The target is bacterial thioredoxin TrxA.

Target sequence: MVDYWAEWCGPCKMIAPVLDEVARDYQGKLKVCKLNIDENQDTPPKYGVRGIPTLMLFKDGNVEATKVGALSKSQLAAFLDANI

Starting nanobody, numbered sequentially along the chain: QVQLQESGGGLVQAGGSLRLSCAVSGSVSHIVKMGWYRQAPGKQREFVASIKSDGSIKYRDSVKGRFTISRDNAKNTVYLQMNSLKPEDTAVYYCNAMLASKGTPGHSDWYWGQGTQVTVSS

Structure prediction before any mutation:
Amino acid sequence: MVDYWAEWCGPCKMIAPVLDEVARDYQGKLKVCKLNIDENQDTPPKYGVRGIPTLMLFKDGNVEATKVGALSKSQLAAFLDANI
Amino acid sequence: QVQLQESGGGLVQAGGSLRLSCAVSGSVSHIVKMGWYRQAPGKQREFVASIKSDGSIKYRDSVKGRFTISRDNAKNTVYLQMNSLKPEDTAVYYCNAMLASKGTPGHSDWYWGQGTQVTVSS
């Protein structure tokens, strides 16, 4: 799963602890990666990212699902469980 | 909200120059980054140049030394000076603005202009 974020994004910072918890809880089932959109400026348009935070789930190199906006831990867990 | 209007596109011969402008209107106090992207037919939209509110500038490697991004001191306008233009620079050029979150739960958004055509003939 890729987290699209930037230093200036308040909601991105709010979900960072939630993502850290999920990365531990789903170890072995899911790889959580972060993409700084200020340092990786071609990738967000390539995948149609128009806002941050965006969580994009990849399976076998293909986009499986996308969520835009900050999520609670329970919302994120539900999203992952439905799509892993 | 933020509205973006590009201008300055056109037809130019290889080796020529163009200056693009992007006028920004609306709630401009939350803009943290502005920039230029381009998209040629059948290709993905690609980054060209950006300028952040702190003054830091980034360029795509293929345009470094030929293109210059700048910002008006009165604010709300960003420019792209394009020199030594090549046929491979032919694209629709889009202005982009990125806004910081306003504190309500949600997300930060990108705003895009409608684009301006730049055509470089050989």

All structures and outcomes below are computational predictions rather than assay results.

In the first step, the binder substitution K33R appears to leave predicted binding about the same. This CDR1 lysine forms a salt bridge with target D38 and a hydrogen bond to target Q41. Arginine keeps both and reaches the backbone of target I37, while binder K58 loses its hydrogen bond to the D38 backbone. The starting design remains the baseline, the best design so far.

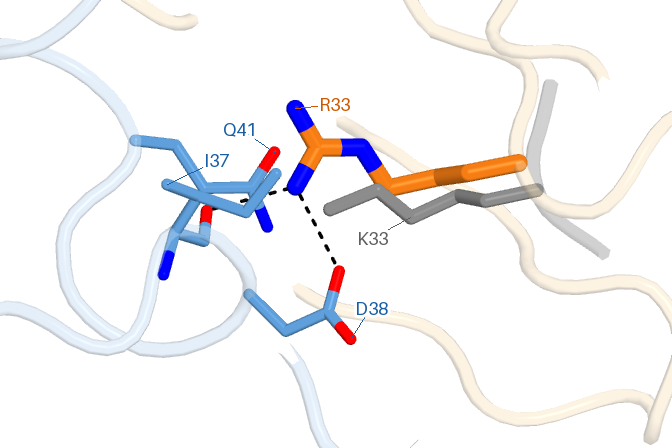
K33R near target I37, D38 and Q41, with the old side chain gray, the new one orange and target residues blue. Throughout, dashed lines are the polar contacts of just the one model drawn; the discussion ignores those that don't recur across predictions.

According to the model, S108T with W110R likely diminishes binding greatly. In the baseline, both CDR3 residues make backbone hydrogen bonds to the target, and W110 lies against target I37, P44 and V49 through I52. The variant has no reliable pose. Placing a charge on this largely nonpolar patch is a plausible cause, although the threonine may contribute.

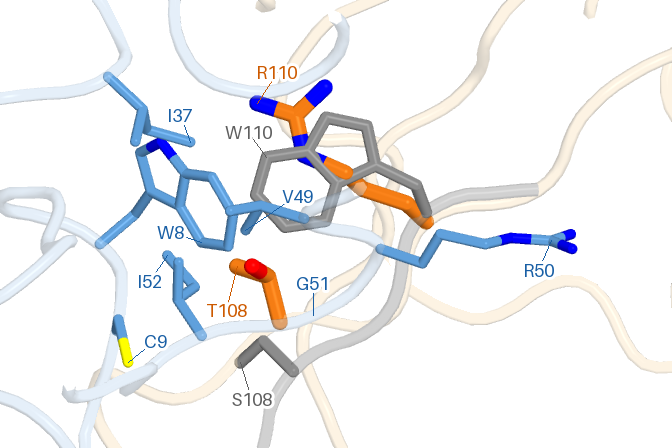
W110R and S108T laid onto the earlier design's pose, near target W8, I37 and V49 through I52.

The predicted effect of K52N with W110E is to reduce binding. Asparagine cannot keep the salt bridge from CDR2 K52 to target D38, and glutamate replaces the large ring at binder position 110 with a charge. The model cannot place this variant confidently, so neither cost can be assessed alone.

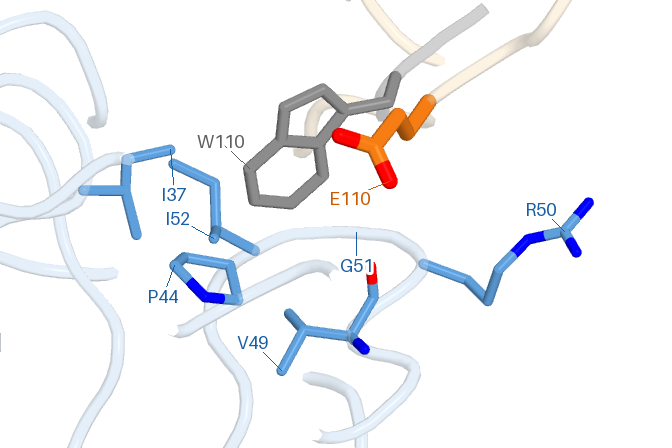
W110E near target I37, P44 and V49 through I52.

In this model, K33Y with K52E appears to leave the binder worse at binding the target, again without a dependable pose. Both lysines pair with target D38 in the baseline. Removing their positive charges and adding a negative one probably makes this acidic site harder to approach.

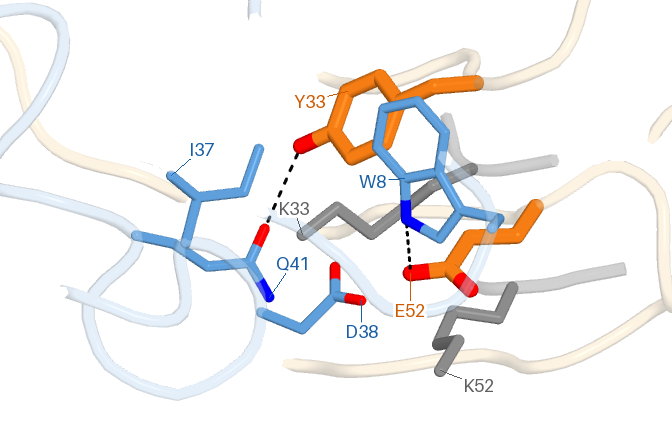
K33Y and K52E near target W8, I37, D38 and Q41.

The model suggests that M98V with D109N, both in CDR3, has little effect on binding. The shorter valine keeps contact with target W8 but no longer reaches I37. Whereas binder D109 only grazes target R50 and G51, asparagine packs on G51 and hydrogen bonds to the backbones of R50 and I52. Binder S108 loses its own bond to I52, so gains and losses may cancel. The baseline is unchanged.

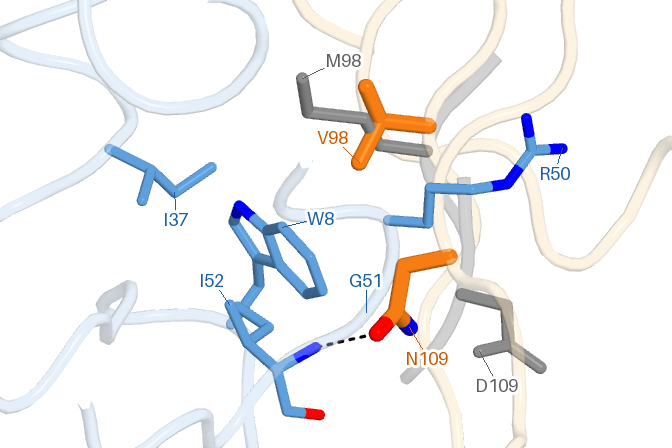
D109N and M98V near target W8, I37, R50, G51 and I52.

L99F is predicted to leave binding much as it was. Leucine and phenylalanine at this CDR3 position both only brush target W8, so the ring adds no appreciable contact.

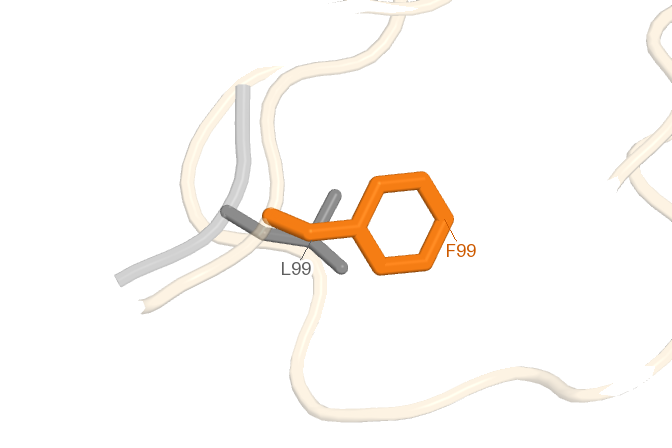
L99F, with no target residue close enough to be drawn.

V32S likewise leaves the modelled binder no better or worse. Serine rests against target W8 as valine does, suggesting that this CDR1 contact does not require a hydrophobic side chain.

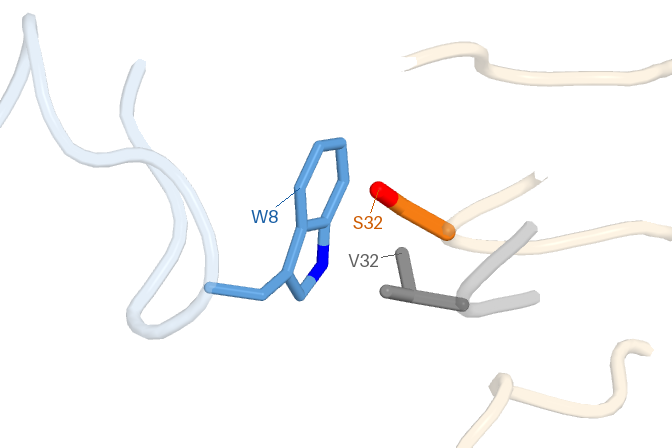
V32S beside target W8.

From the model's results, V32L with K52E likely diminishes binding, and the pose is uncertain. Leucine enlarges the side chain beside target W8, while glutamate replaces a salt bridge to target D38 with a like charge. Repulsion would fit both variants carrying K52E, but that substitution is never tested alone.

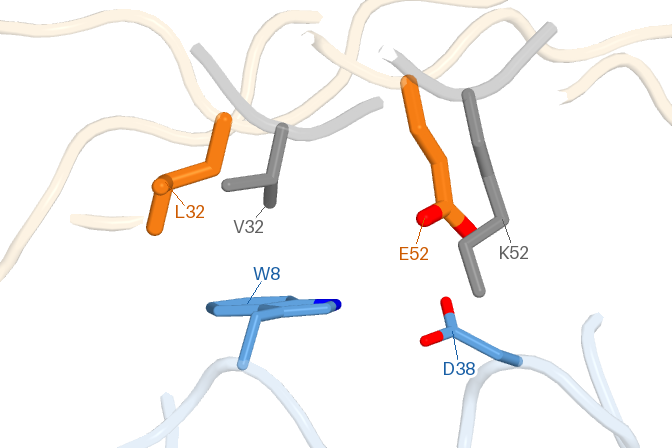
K52E and V32L near target W8 and D38.

The computed effect of K102P with D109P is to boost binding, and the pair enters the baseline. The contacts do not explain the gain: binder position 102 has no persistent target contact before or after, and position 109 still only skims target R50 and G51. Proline restricts the backbone, so one or both substitutions may help hold CDR3 in a suitable shape.

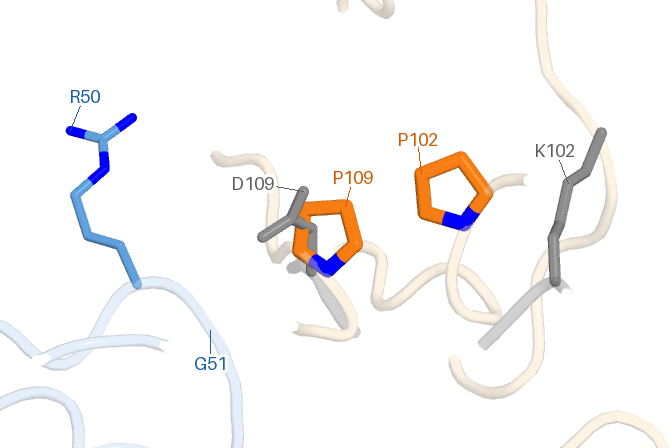
D109P and K102P, with target R50 and G51.

In this model, H107A appears to leave binding about level with the new baseline. The CDR3 histidine packs on target V68, whereas alanine makes only glancing contacts there and nearby. Binder P105 gains a backbone hydrogen bond with target A70, which may compensate. Histidine is retained.

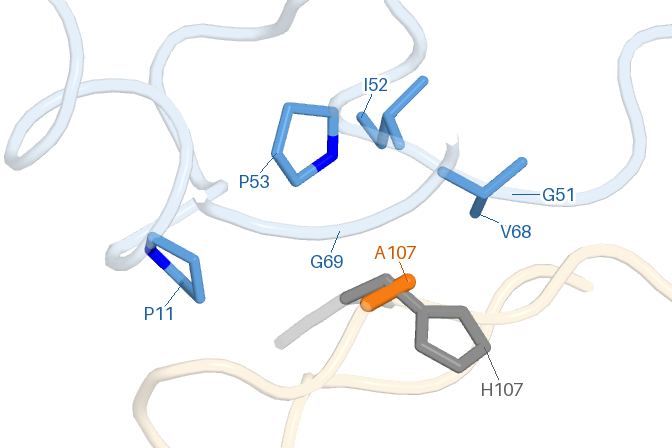
H107A near target P11, G51, I52, P53, V68 and G69.

The model indicates that S108F likely enhances binding, and it is carried forward. Phenylalanine keeps the serine's backbone hydrogen bond with target I52 and extends its packing from target W8 to C9 and P11. Elsewhere, binder S50 gains a hydrogen bond to target Q41, and binder M98 reaches I52. The ring probably covers a nonpolar surface that serine is too small to fill.

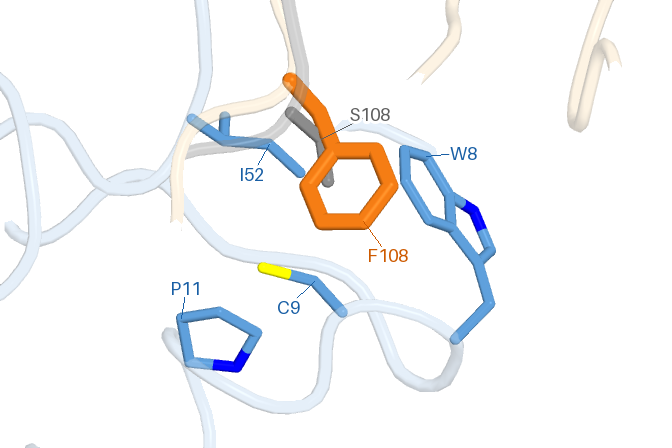
S108F near target W8, C9, P11 and I52.

H107R is expected to leave binding essentially as it was. Histidine now contacts target G51 and V68, and arginine keeps only V68. Together with the alanine result, this suggests that binder position 107 is fairly permissive. The baseline keeps histidine.

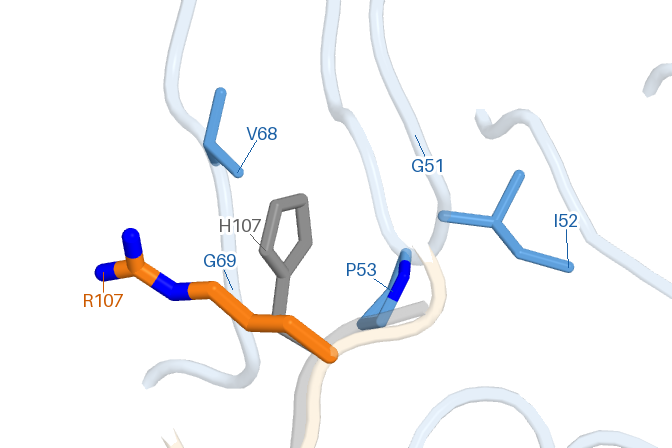
H107R near target G51, I52, P53, V68 and G69.

M98V with G106F appears to leave the modelled binder worse at binding. Valine retains target W8 but gives up I37 and I52, and binder H107 and W110 lose contact with target G51 and I52, respectively. Unlike the lightly contacting glycine, F106 makes a backbone hydrogen bond with target A70. Looser CDR3 packing may explain the decline, but M98V is tolerated in an earlier pairing and cannot be assigned the loss alone.

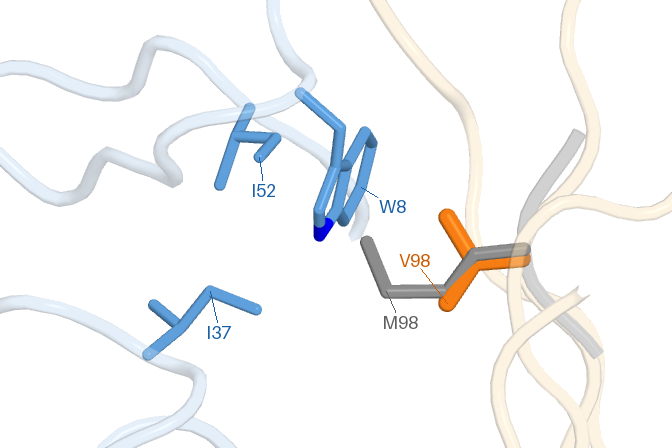
M98V near target W8, I37 and I52.

According to the model, K33H with G106V likely diminishes binding sharply. Histidine loses the lysine's salt bridge to target D38 and hydrogen bond to Q41. Valine, like glycine, only grazes the area around target P11, and binder H107 loses contact with target G51. The missing polar contacts and a branched residue in place of a flexible glycine could both contribute.

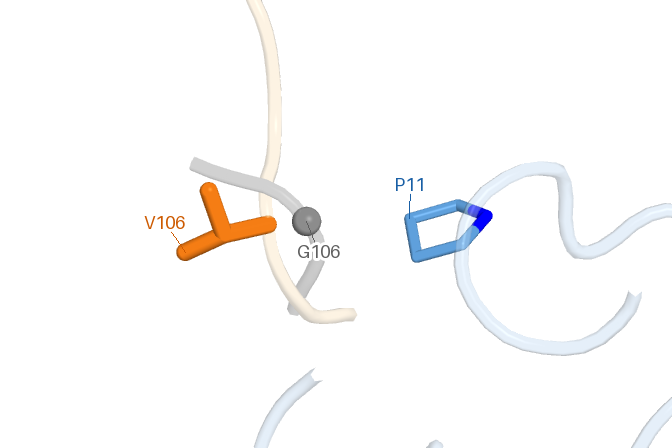
G106V near target P11.

The predicted effect of S50Y with F108W is a large reduction in binding. Tryptophan keeps the phenylalanine's contacts with target W8, C9, P11 and I52. In CDR2, tyrosine packs on target D38 instead of hydrogen bonding to Q41, and binder K33 also loses its bond to Q41. Binder K33 and K52 gain contact with target W8, and binder G106 bonds to the target A70 backbone. Disruption around Q41 may outweigh these gains, though the larger ring at 108 could also be responsible.

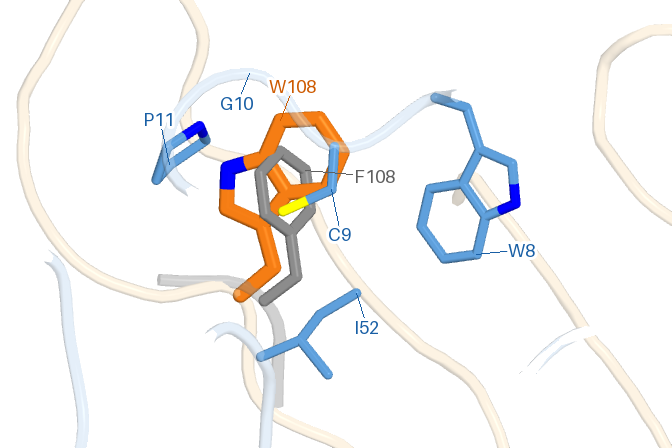
F108W near target W8, C9, G10, P11 and I52.

In this model, K52L with W110F appears to leave the binder better at binding, and both join the baseline. Leucine trades the salt bridge to target D38 for packing on target W8. Phenylalanine keeps the backbone hydrogen bond with target R50 and most of the tryptophan's packing, apart from I52, while binder W112 loses contact with target P45. Neither substitution is isolated, but the pair indicates that the charge at 52 is dispensable and that a smaller ring can serve at 110.

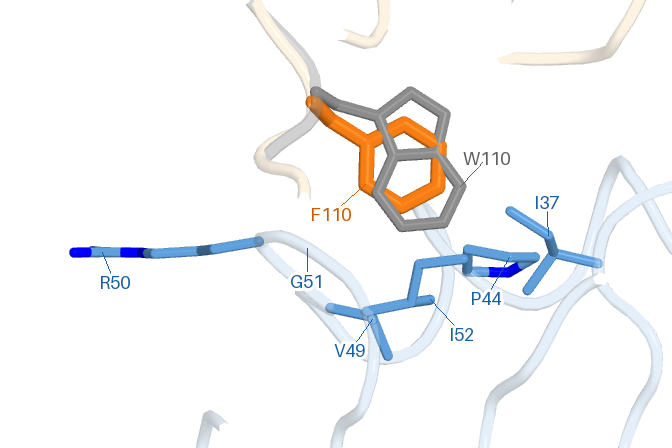
W110F near target I37, P44 and V49 through I52.

The model suggests that K33R with H107A likely diminishes binding. Arginine preserves the lysine's contacts with target W8, D38 and Q41, whereas alanine gives up close packing on target G51 and V68. Each substitution is neutral alone on an earlier baseline, so the cost may arise from their combination or from the changed surroundings.

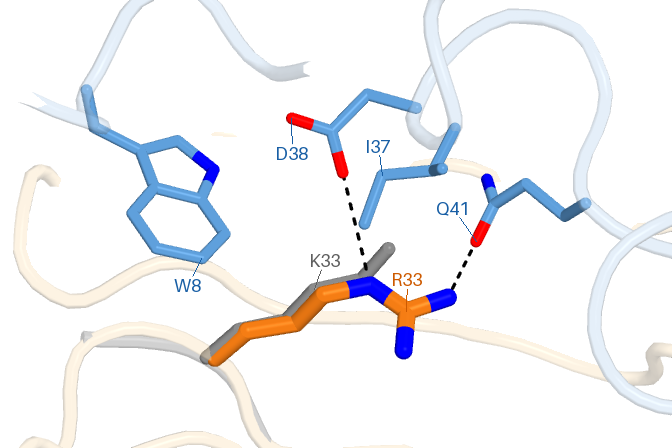
K33R near target W8, I37, D38 and Q41.

The computed effect of L52F is to reduce binding. Leucine lies against target W8, but phenylalanine contacts target D38 instead, and binder K58 exchanges its packing on D38 for a hydrogen bond to that residue's backbone. The rigid ring probably fits less well beside W8, and an aspartate is a poor partner for it.

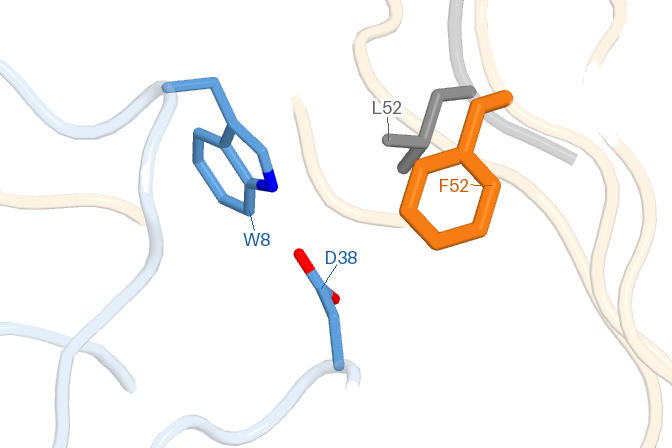
L52F near target W8 and D38.

V32K appears to leave predicted binding about the same, and valine is retained. Lysine also packs on target W8, presumably through its hydrocarbon portion, consistent with the tolerance seen for serine.

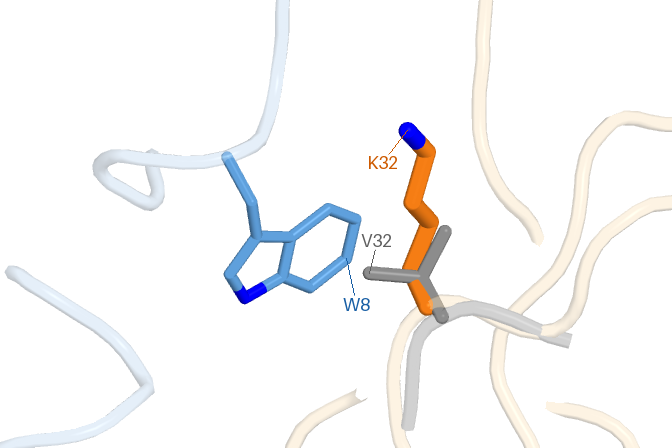
V32K beside target W8.

The best design overall carries K52L, K102P, S108F, D109P and W110F. It is predicted to bind far better than the starting nanobody, and its interface is modelled with confidence.

Final sequence: QVQLQESGGGLVQAGGSLRLSCAVSGSVSHIVKMGWYRQAPGKQREFVASILSDGSIKYRDSVKGRFTISRDNAKNTVYLQMNSLKPEDTAVYYCNAMLASPGTPGHFPFYWGQGTQVTVSS

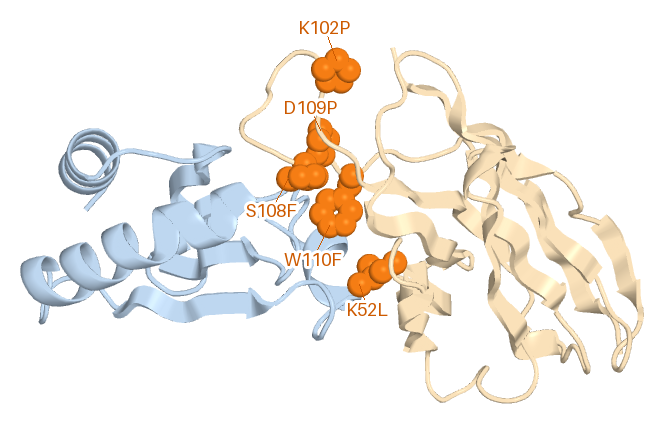
The final complex, with the target pale blue, the binder pale orange and side chains that differ from the start as orange spheres.

Against this target, the predictions favor nonpolar packing around W8 and the neighboring loops. Binder F108 covers target W8, C9 and P11, F110 covers target I37, P44 and V49 through G51, and their backbones hydrogen bond with target I52 and R50, respectively. Binder L52 adds packing on W8, and M98 spans target W8, I37 and I52. The proline pair at binder positions 102 and 109 is also favored, possibly for loop shape.

The predictions also favor keeping the polar contacts at the target's acidic stretch. Binder position 33 suits a long, positive side chain that reaches target D38 and Q41, and the small S50 hydrogen bonds to Q41. The framework contributes K58 and R60, which pair with target E39 and D42, and Y37 and F47, which pack on target Q41, although these positions are not varied.

Binder positions 32 and 99 tolerate the single substitutions tried, as does 107 on earlier baselines. Phenylalanine at 52 is disfavored on its own. The evidence against a charge at 110, glutamate at 52, tyrosine or histidine at 33, larger residues at 106, and S50Y with F108W comes only from paired substitutions, but the predictions favor avoiding them.